The binder covered a broad, mostly helical surface of a TPR-repeat protein from Methanothrix, where tyrosines and small aliphatic side chains lay among charged groups. Nothing was measured at the bench: all structures and effects on binding were computed.

Target sequence: MKNTDPYDQNAGSWTGTDPFSTGPSGHETDPFEPDIPNQWVNKGHELVKKGSYKDAINCYNEALKLNPNLPRAWCSKGYALIKLKKYKESHACLDEALRINPRHVSCWTIKGWAFNCQNKHKDALVYLDRAIELDPHYVDAWYQKHLALNDLNRKAEADVALAKARELGFKG

Starting minibinder, 65 residues: ESALELFLRVFNIDEAELSPGLRAEYRRMAEEMARQAAAEGVPPDQVTPYLYRVRSQNFEDYLFL

This is the structural model for those sequences.
């Protein structure tokens, strides 16, 4: 896909060849349909990297208008909302991402991170443990677990979580 | 195992959920990571741990995959 403009849906990438090889029933699909929802998500990512969280959310909303079943968009919106300290809205977005894809490791981790930001450390552990169950190599889930346990004064367990994070590549 | 297959496994991406455009984007990323590993002299049996380190040390870059 050469076209980065999310509003340009024309056949700029179309080469005059028609690769329409329909499925068993002879039904044709349009092979040149741009992946506009994911283009909106990628634009939102660029804005997150710049700290422009409100503008990023607008991009994720555009993606979700076009495809409401896009866990990437819901999860990314949830992340940006945490940066704006809009935790209730973030949890709603993260819940939708997890409803669509319950194995979305980063989304489980982000939900736990949101609870840590709210000082709801027992709730954070529920989601962080799920992330670790899905991917025991997910360093950020171990580190967030360390933070939650430490704030709950469960020091021995916090030390284990930090040691695990460091074994897996955490630099702190 | 192809560069793409390893990338999808390390980054917890279900291949069945990929549009053709997103698959192409992820293939480019996987191939770039493979080129970077080779440029750093990473032996073939160390590429998987290398990718886990890339993921962990660049959290925000890969959070939304």
């Amino acid at each position: 896909m050469k076209n980065t403009d999310p509003y340009d849906q024309n056949a700029g990438s179309w080469t005059g060849t028609d690769p329409f090889s329909t499925g068993p029933s002879g039904h044709e699909t349009d092979p040149f349909e741009p992946d506009i929802p994911n283009q909106w998500v990628n634009k939102g990512h660029e804005l997150v990297k710049k700290g422009s969280y409100k503008d990023a959310i607008n991009c994720y909303n555009e993606a979700l208008k076009l495809n409401p079943n896009l866990p990437r968009a819901w999860c990314s919106k949830g992340y940006a909302l945490i940066k704006l300290k809009k935790y209730k809205e973030s949890h709603a977005c993260l819940d939708e991402a997890l409803r669509i894809n319950p194995r979305h490791v980063s989304c489980w981790t982000i939900k736990g991170w949101a609870f840590n930001c709210q000082n709801k450390h027992k709730d954070a552990l529920v989601y962080l443990d799920r992330a670790i169950e899905l991917d025991p190599h997910y360093v950020d889930a171990w580190y967030q677990k360390h933070l939650a346990l430490n704030d709950l004064n469960r020091k021995a367990e916090a030390d284990v979580a930090l040691a695990k994070a460091r074994e897996l590549g955490f630099k702190g | 195992e192809s560069a793409l297959e390893l990338f999808l496994r390390v980054f917890n991406i279900d291949e069945a959920e990929l549009s053709p455009g997103l698959r192409a984007e992820y293939r480019r990323m996987a191939e770039e990571m493979a080129r970077q590993a080779a440029a750093e002299g990473v032996p073939p049996d160390q590429v998987t741990p290398y990718l886990y380190r890339v993921r962990s040390q660049n959290f925000e870059d890969y959070l939304f995959l």

The binder's C-terminal end did much of the packing, with Leu63 and Phe64 gathered around the target's Tyr79. Its third helix met the target's Asp135 to Val139 stretch, while its second helix faced the target's Asn42 and Arg72. Each mutant was made from the best design so far, the incumbent, and compared with it.

## Mutant 1: E60R

Glu60, in the binder's fourth helix, hydrogen-bonded to the target's Tyr79. When E60R was introduced, the predicted complex was weaker, and the starting design stayed. The arginine left Tyr79 to lie against the target's Tyr7 and bond to its backbone, and the binder shifted. A longer, positive side chain probably suited the original site poorly.

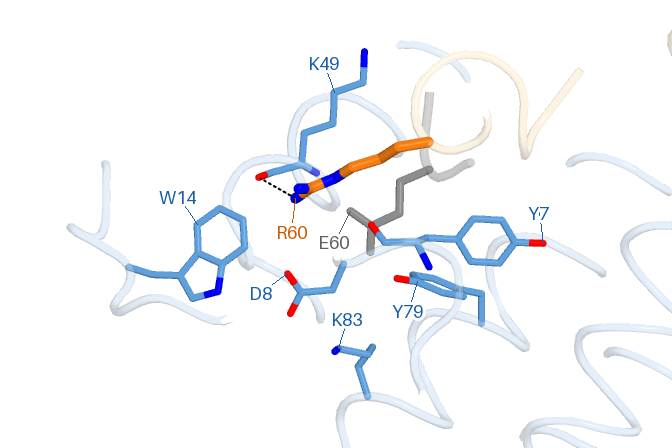
E60R, with the old side chain in gray, the new one in orange, and target residues including Tyr7, Lys49 and Tyr79 in blue. Each close-up shows one of several predicted models, with close polar atoms joined by dashes; the discussion ignores those that don't recur across predictions.

## Mutant 2: S19T/D61E

The binder's loop residue Ser19 hydrogen-bonded to target Asp35, and its Asp61, in helix 4, formed a salt bridge with target Lys49. According to the prediction, S19T/D61E bound better, and it became the incumbent. Both interactions survived. Thr19 also packed against Asp35, Glu61 added a backbone hydrogen bond to target His45, and binder Leu22 met target Asn38. Either threonine's extra methyl or glutamate's longer reach could have helped.

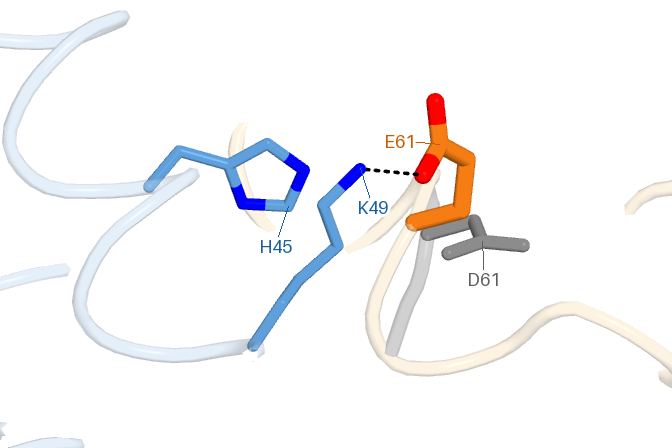
D61E beside the target's His45 and Lys49.

## Mutant 3: E32L

Consider E32L, in binder helix 2, where the glutamate had no lasting contact with the target. It hurt predicted binding and was dropped. Leucine found no steady partner either, so the contacts did not explain the loss.

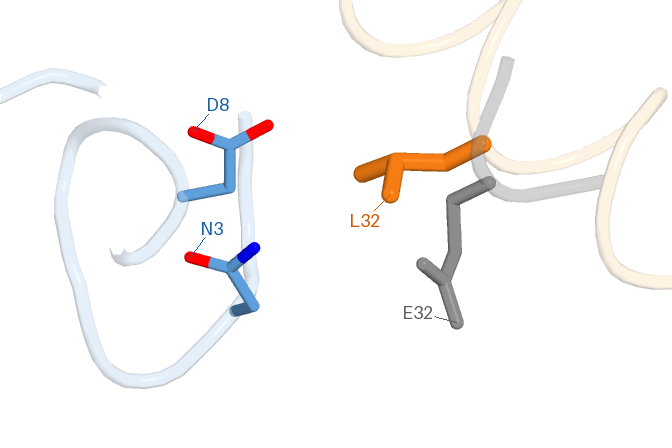
E32L with the target's Asn3 and Asp8.

## Mutant 4: E61D

E61D restored the binder's original aspartate where Glu61 had engaged the target's His45 and Lys49. Predicted affinity was about level, and the incumbent kept Glu61. Asp61 only grazed Lys49, suggesting that this salt bridge was worth little and that S19T had supplied most of the earlier gain.

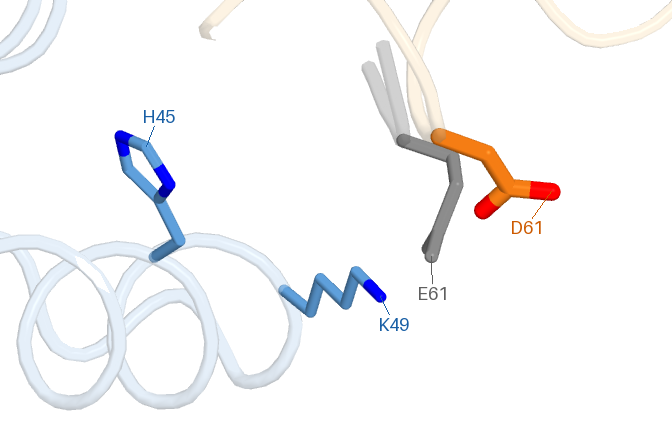
E61D next to the target's His45 and Lys49.

## Mutant 5: Y26W/R55K

Tyr26, in binder helix 2, hydrogen-bonded to target Arg72. Arg55, in helix 3, held three target residues: Asp135 by a salt bridge, His137 by a hydrogen bond to its backbone, and Tyr138 by packing. With Y26W/R55K in place, the modelled complex was far weaker, and the pair was discarded. The binder could no longer be placed reliably. Lysine lacks arginine's spread of hydrogen-bond donors and tryptophan lacks tyrosine's hydroxyl, so either might have been responsible.

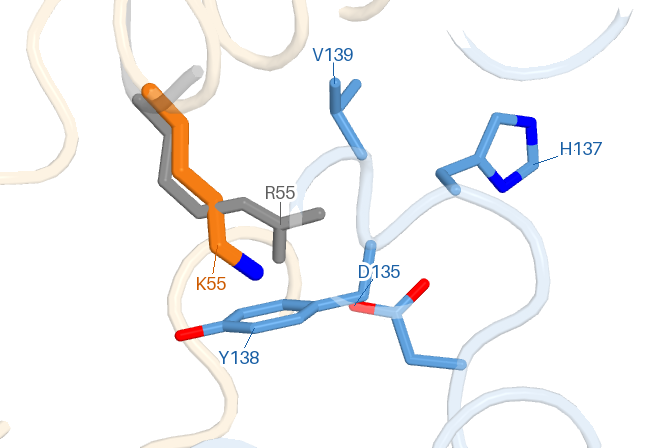
R55K laid onto the earlier design's pose, with target Asp135, His137 and Tyr138.

## Mutant 6: E17H/E25N

The binder's loop residue Glu17 brushed target Pro71 and Asn101, and its Glu25, in helix 2, hydrogen-bonded to target Asn42. E17H/E25N was predicted to bind worse than the incumbent and was set aside. His17 settled against Pro71 and Asn101, but the shorter Asn25 lost hold of the target. The binder moved, and its Tyr26 gave up the bond to target Arg72. Those lost bonds may have outweighed the new packing.

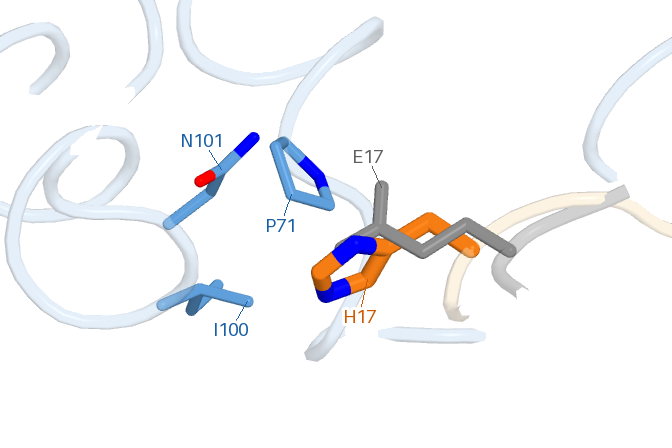
E17H with the target's Pro71, Ile100 and Asn101.

## Mutant 7: P20H/R55L

Take P20H/R55L, which replaced binder Pro20, resting on target Thr29 from the start of helix 2, and binder Arg55, the partner of target Asp135, His137 and Tyr138. It hurt predicted binding severely and was rejected. No dependable arrangement of the complex emerged. Leucine cannot form a salt bridge, which was a plausible cause, although losing the proline may also have mattered.

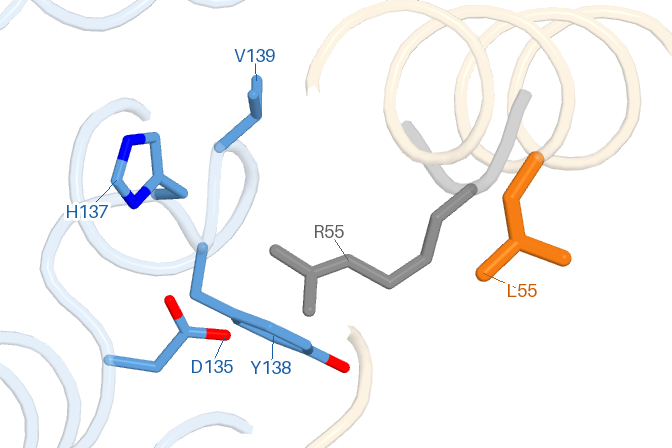
R55L superimposed on the earlier design's pose, near target Asp135, His137 and Tyr138.

## Mutant 8: Y26D/E61D

Y26D/E61D changed the binder's Tyr26, bonded to target Arg72, and its Glu61, which met target His45 and Lys49. The result was a large loss of predicted affinity, so the incumbent stood. The binding geometry was left uncertain. Since E61D alone had been neutral, suspicion fell on Y26D: aspartate complements arginine in charge, but has neither the reach nor the bulk of tyrosine.

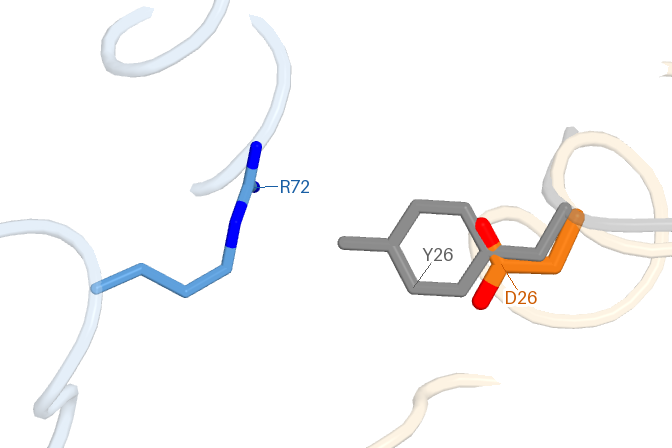
Y26D laid onto the earlier design's pose, with the target's Arg72.

## Mutant 9: G21E/F59Q

Gly21, in binder helix 2, scarcely reached target Asp35, while Phe59, in helix 4, lay against target Tyr138 and Asp140. When G21E/F59Q was introduced, the computed complex was about as tight as before, and neither mutation was kept. Glu21 hydrogen-bonded to the target's Gln39 and Asp35 backbone, and Gln59 bonded to Asp140 but left Tyr138. The binder shifted, losing among other things the bond from its Glu60 to target Tyr79. Gains and losses apparently cancelled.

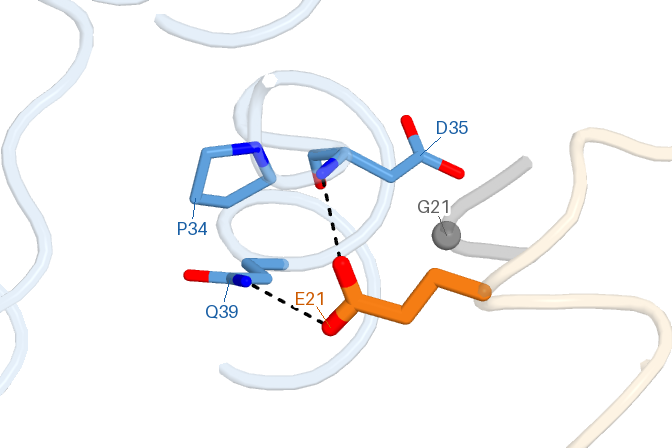
G21E with the target's Pro34, Asp35 and Gln39.

## Mutant 10: R55F/F64M

Binder Arg55 engaged target Asp135, His137 and Tyr138. Phe64, in the binder's tail, sat among target His45, Val48, Ser76 and Tyr79, its backbone bonded to target Arg72. The prediction had R55F/F64M binding far worse than the incumbent, which stayed. There was no trustworthy model of the new contacts. Removing a salt bridge and a well-surrounded ring together probably undermined two anchors, though their shares could not be separated.

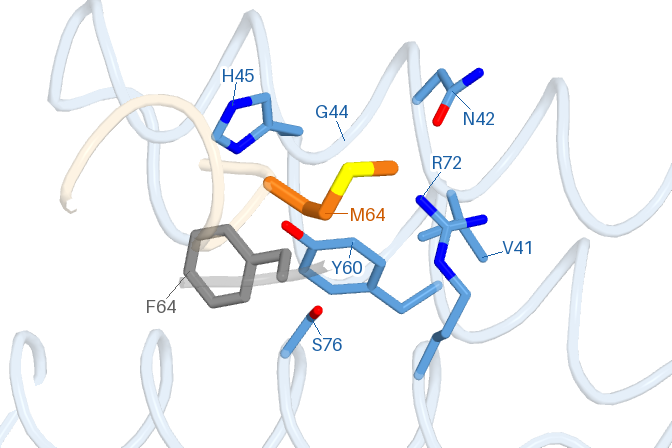
F64M overlaid on the earlier design's pose, among target residues including His45, Arg72 and Ser76.

## Mutant 11: G21S/M33L

Now to G21S/M33L, both in binder helix 2, where Gly21 skimmed target Asp35 and Met33 had no steady target partner. The pair helped predicted binding and was carried forward. Ser21 packed against Asp35, while Leu33 still made no stable contact. Serine may have filled a small gap, or either mutation may have steadied the helix.

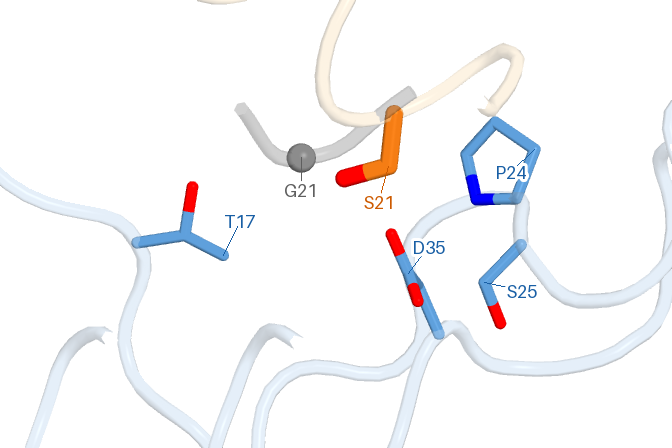
G21S with the target's Thr17, Pro24, Ser25 and Asp35.

## Mutant 12: N58Y

N58Y altered the loop between binder helices 3 and 4, where Asn58 made no persistent target contact. Predicted affinity fell, and the asparagine stayed. The tyrosine just brushed target Trp14, the binder shifted, and its Gln57 came away from target Lys171. Perhaps asparagine suited this tight connection better than a large ring did.

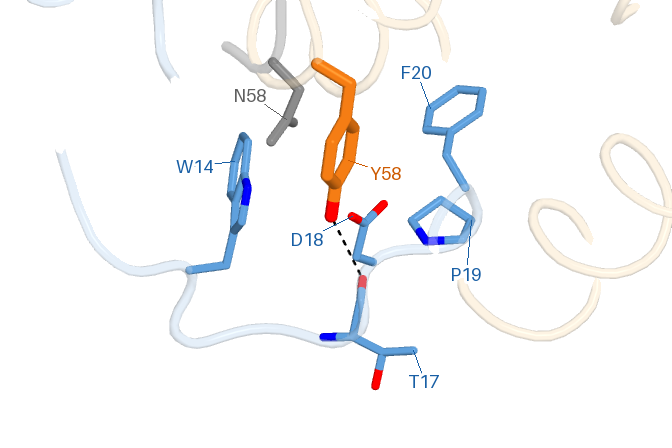
N58Y near the target's Trp14, Pro19 and Phe20.

## Mutant 13: S56R

Ser56, in binder helix 3, rested on target Val139. Once S56R was introduced, the predicted complex was much weaker, and the mutation was dropped. Arginine kept the Val139 contact, packed against target Gly169 and bonded to its backbone, while binder Gln57 lost target Lys171. The contacts hardly explained so large a loss, though a bulky cation near that lysine may have been unfavorable.

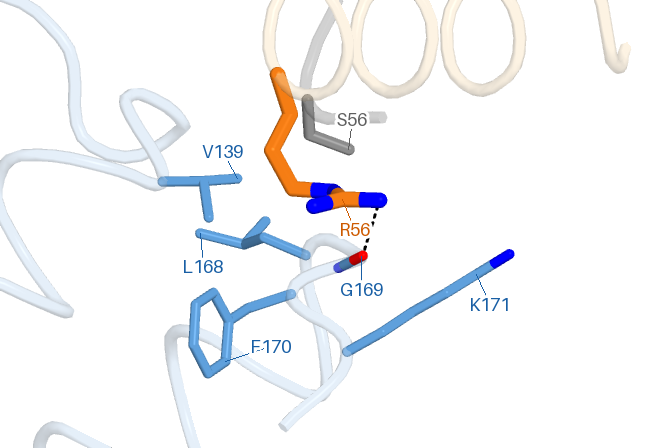
S56R with the target's Val139, Gly169 and Lys171.

## Mutant 14: E17N/Q57S

In the incumbent, Glu17 now lay against target Pro71 and hydrogen-bonded to target Asn101, while Gln57, ending helix 3, touched target Lys171. By the prediction, E17N/Q57S bound worse, and it was not retained. Neither new residue held a steady contact, presumably because both were too short to span the gap.

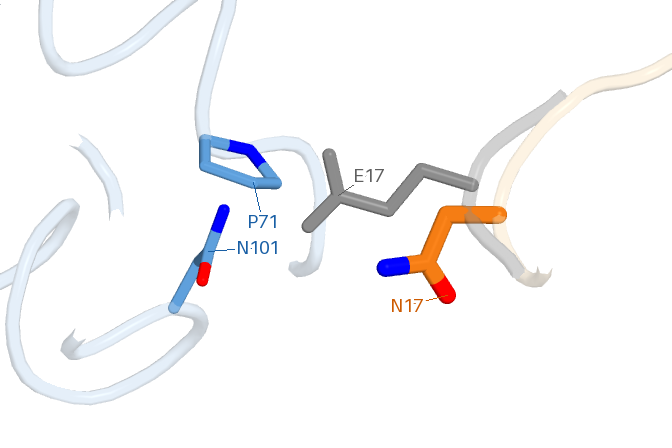
E17N beside the target's Pro71 and Asn101.

## Mutant 15: N12R/Q57T

Turn to N12R/Q57T. The binder's loop residue Asn12 packed against target Val105 and Asp135, hydrogen-bonding to the latter, and its Gln57 leaned on target Lys171. The pair greatly hurt predicted binding and was discarded. The binder moved, with Arg12 keeping only the packing on Asp135 and Thr57 merely grazing target Gly169 and Lys171. Arginine formed no salt bridge and may have been too long for the site, but its effect was not isolated.

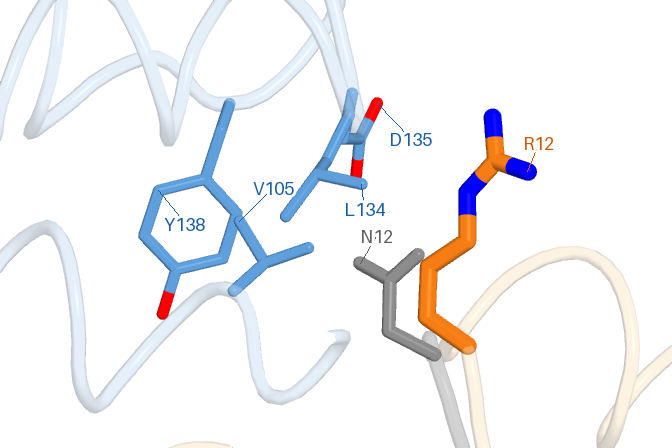
N12R with the target's Val105, Leu134, Asp135 and Tyr138.

## Mutant 16: P20K/E60S

P20K/E60S replaced two binder residues that were by then only lightly engaged, Pro20 with target Glu28 and Glu60 with target His45. It brought a loss of predicted affinity, leaving the incumbent in place. Lys20 only skimmed target Glu28 and Pro31, Ser60 had no steady partner, and binder Glu17 lost its bond to target Asn101. The proline may have helped position the preceding loop, or the negative charge at position 60 may have mattered.

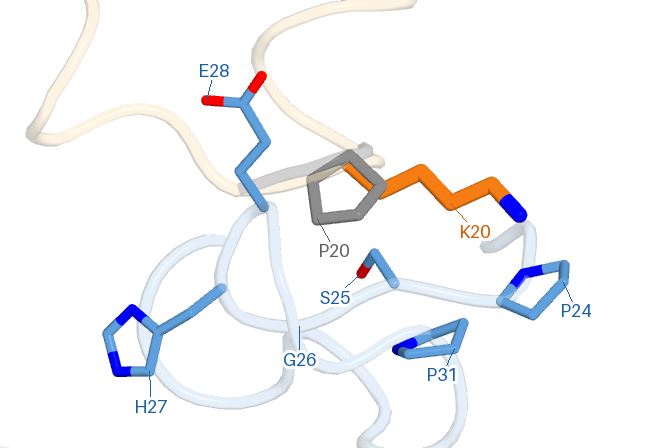
P20K near target residues including Glu28 and Pro31.

## Mutant 17: E5D

Glu5, in binder helix 1, had no regular contact with the target. With E5D introduced, the modelled complex was essentially no tighter or weaker, and the glutamate stayed. Aspartate was equally unengaged, as one might expect of a conservative change away from the interface.

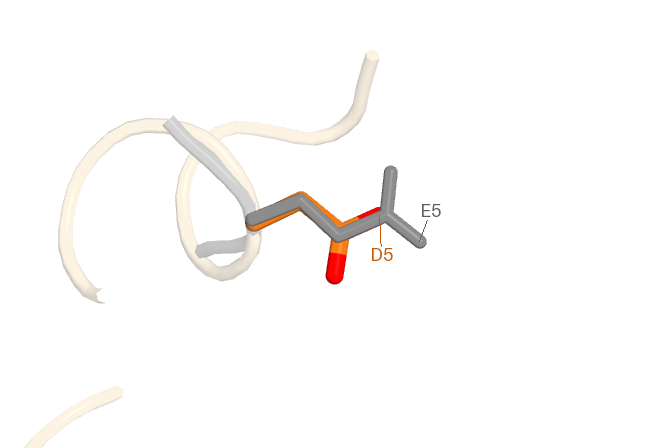
E5D, with no target residue close enough to draw.

## Mutant 18: E17F

The binder's Glu17 still packed against target Pro71 and hydrogen-bonded to target Asn101. According to the prediction, E17F bound better, and it became the incumbent. The ring spread across the target's Pro71, Ile100 and Asn101. This broader nonpolar contact apparently more than repaid the lost hydrogen bond. Binder Gln57 again left target Lys171, which suggested that this contact was dispensable.

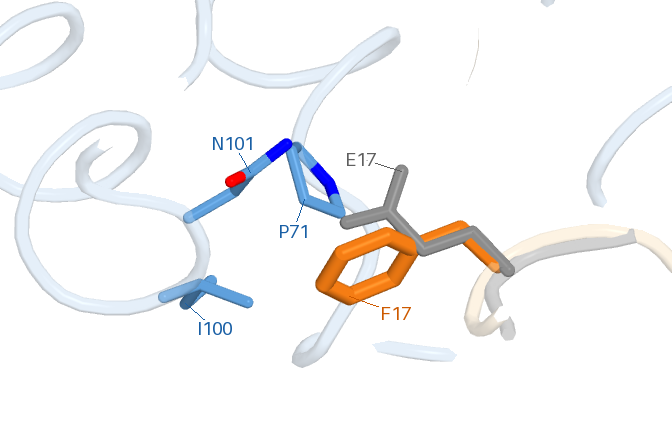
E17F with the target's Pro71, Ile100 and Asn101.

## Mutant 19: N12V/L63M

Consider N12V/L63M. Binder Asn12 touched target Val105 and bonded to target Asp135, while Leu63, in helix 4, packed against target Tyr79 and Ile110, its backbone bonded to target Ser106. The pair hurt predicted binding and was dropped. Met63 reproduced the leucine's contacts, and Val12 kept the packing but lost the hydrogen bond. That bond was the likeliest cause, although methionine's flexibility could also have cost something.

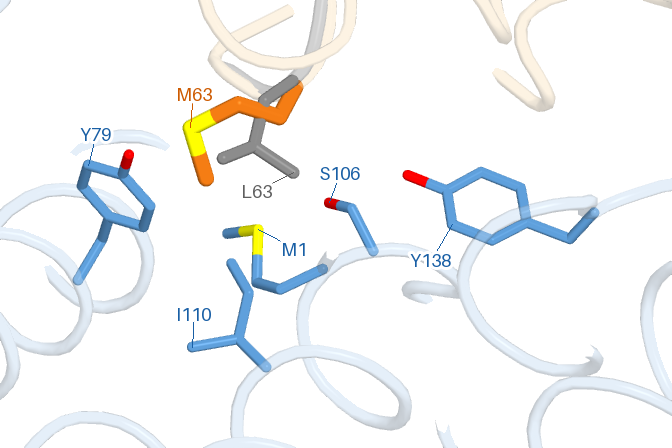
L63M among target residues including Tyr79, Ser106 and Ile110.

## The resulting design

The best design was mutant 18, which carried E17F/S19T/G21S/M33L/D61E. It was predicted to bind far better than the starting design, with a confidently modelled interface.

Final sequence: ESALELFLRVFNIDEAFLTPSLRAEYRRMAEELARQAAAEGVPPDQVTPYLYRVRSQNFEEYLFL

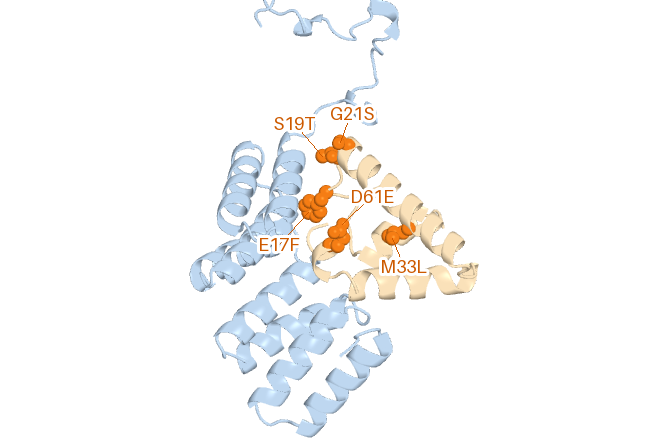
The whole final complex, with the target in pale blue, the binder in pale orange, and side chains that differ from the start as orange spheres.

The predictions favored keeping the binder's existing anchors. These were an arginine at 55 for the target's Asp135, His137 and Tyr138, a compact hydrogen-bonding asparagine at 12 for the same aspartate, and hydrophobic Leu63 and Phe64 around the target's Tyr79. Every mutant that lacked Arg55 fared far worse, though none of these four positions was changed alone. Tyrosine also appeared to be preferred at binder position 26, even though its bond to target Arg72 was not a steady feature of the final model.

The predicted gains came mainly around the loop leading into helix 2. They favored phenylalanine at binder position 17, over the target's Pro71 and Ile100, and small polar residues against the target's Asp35: threonine at 19 and, less certainly, serine at 21. The binder's glutamates at 25 and 60, facing target Asn42 and Tyr79, seemed worth keeping, while either acid served at 61.

The predictions disfavored arginine at binder positions 56 and 60, and possibly at 12, along with tyrosine at 58 and leucine at 32. New contacts alone were no guarantee, since no mutant that shifted the binder improved on the incumbent. What they rewarded was closer packing that left the binder seated where it was.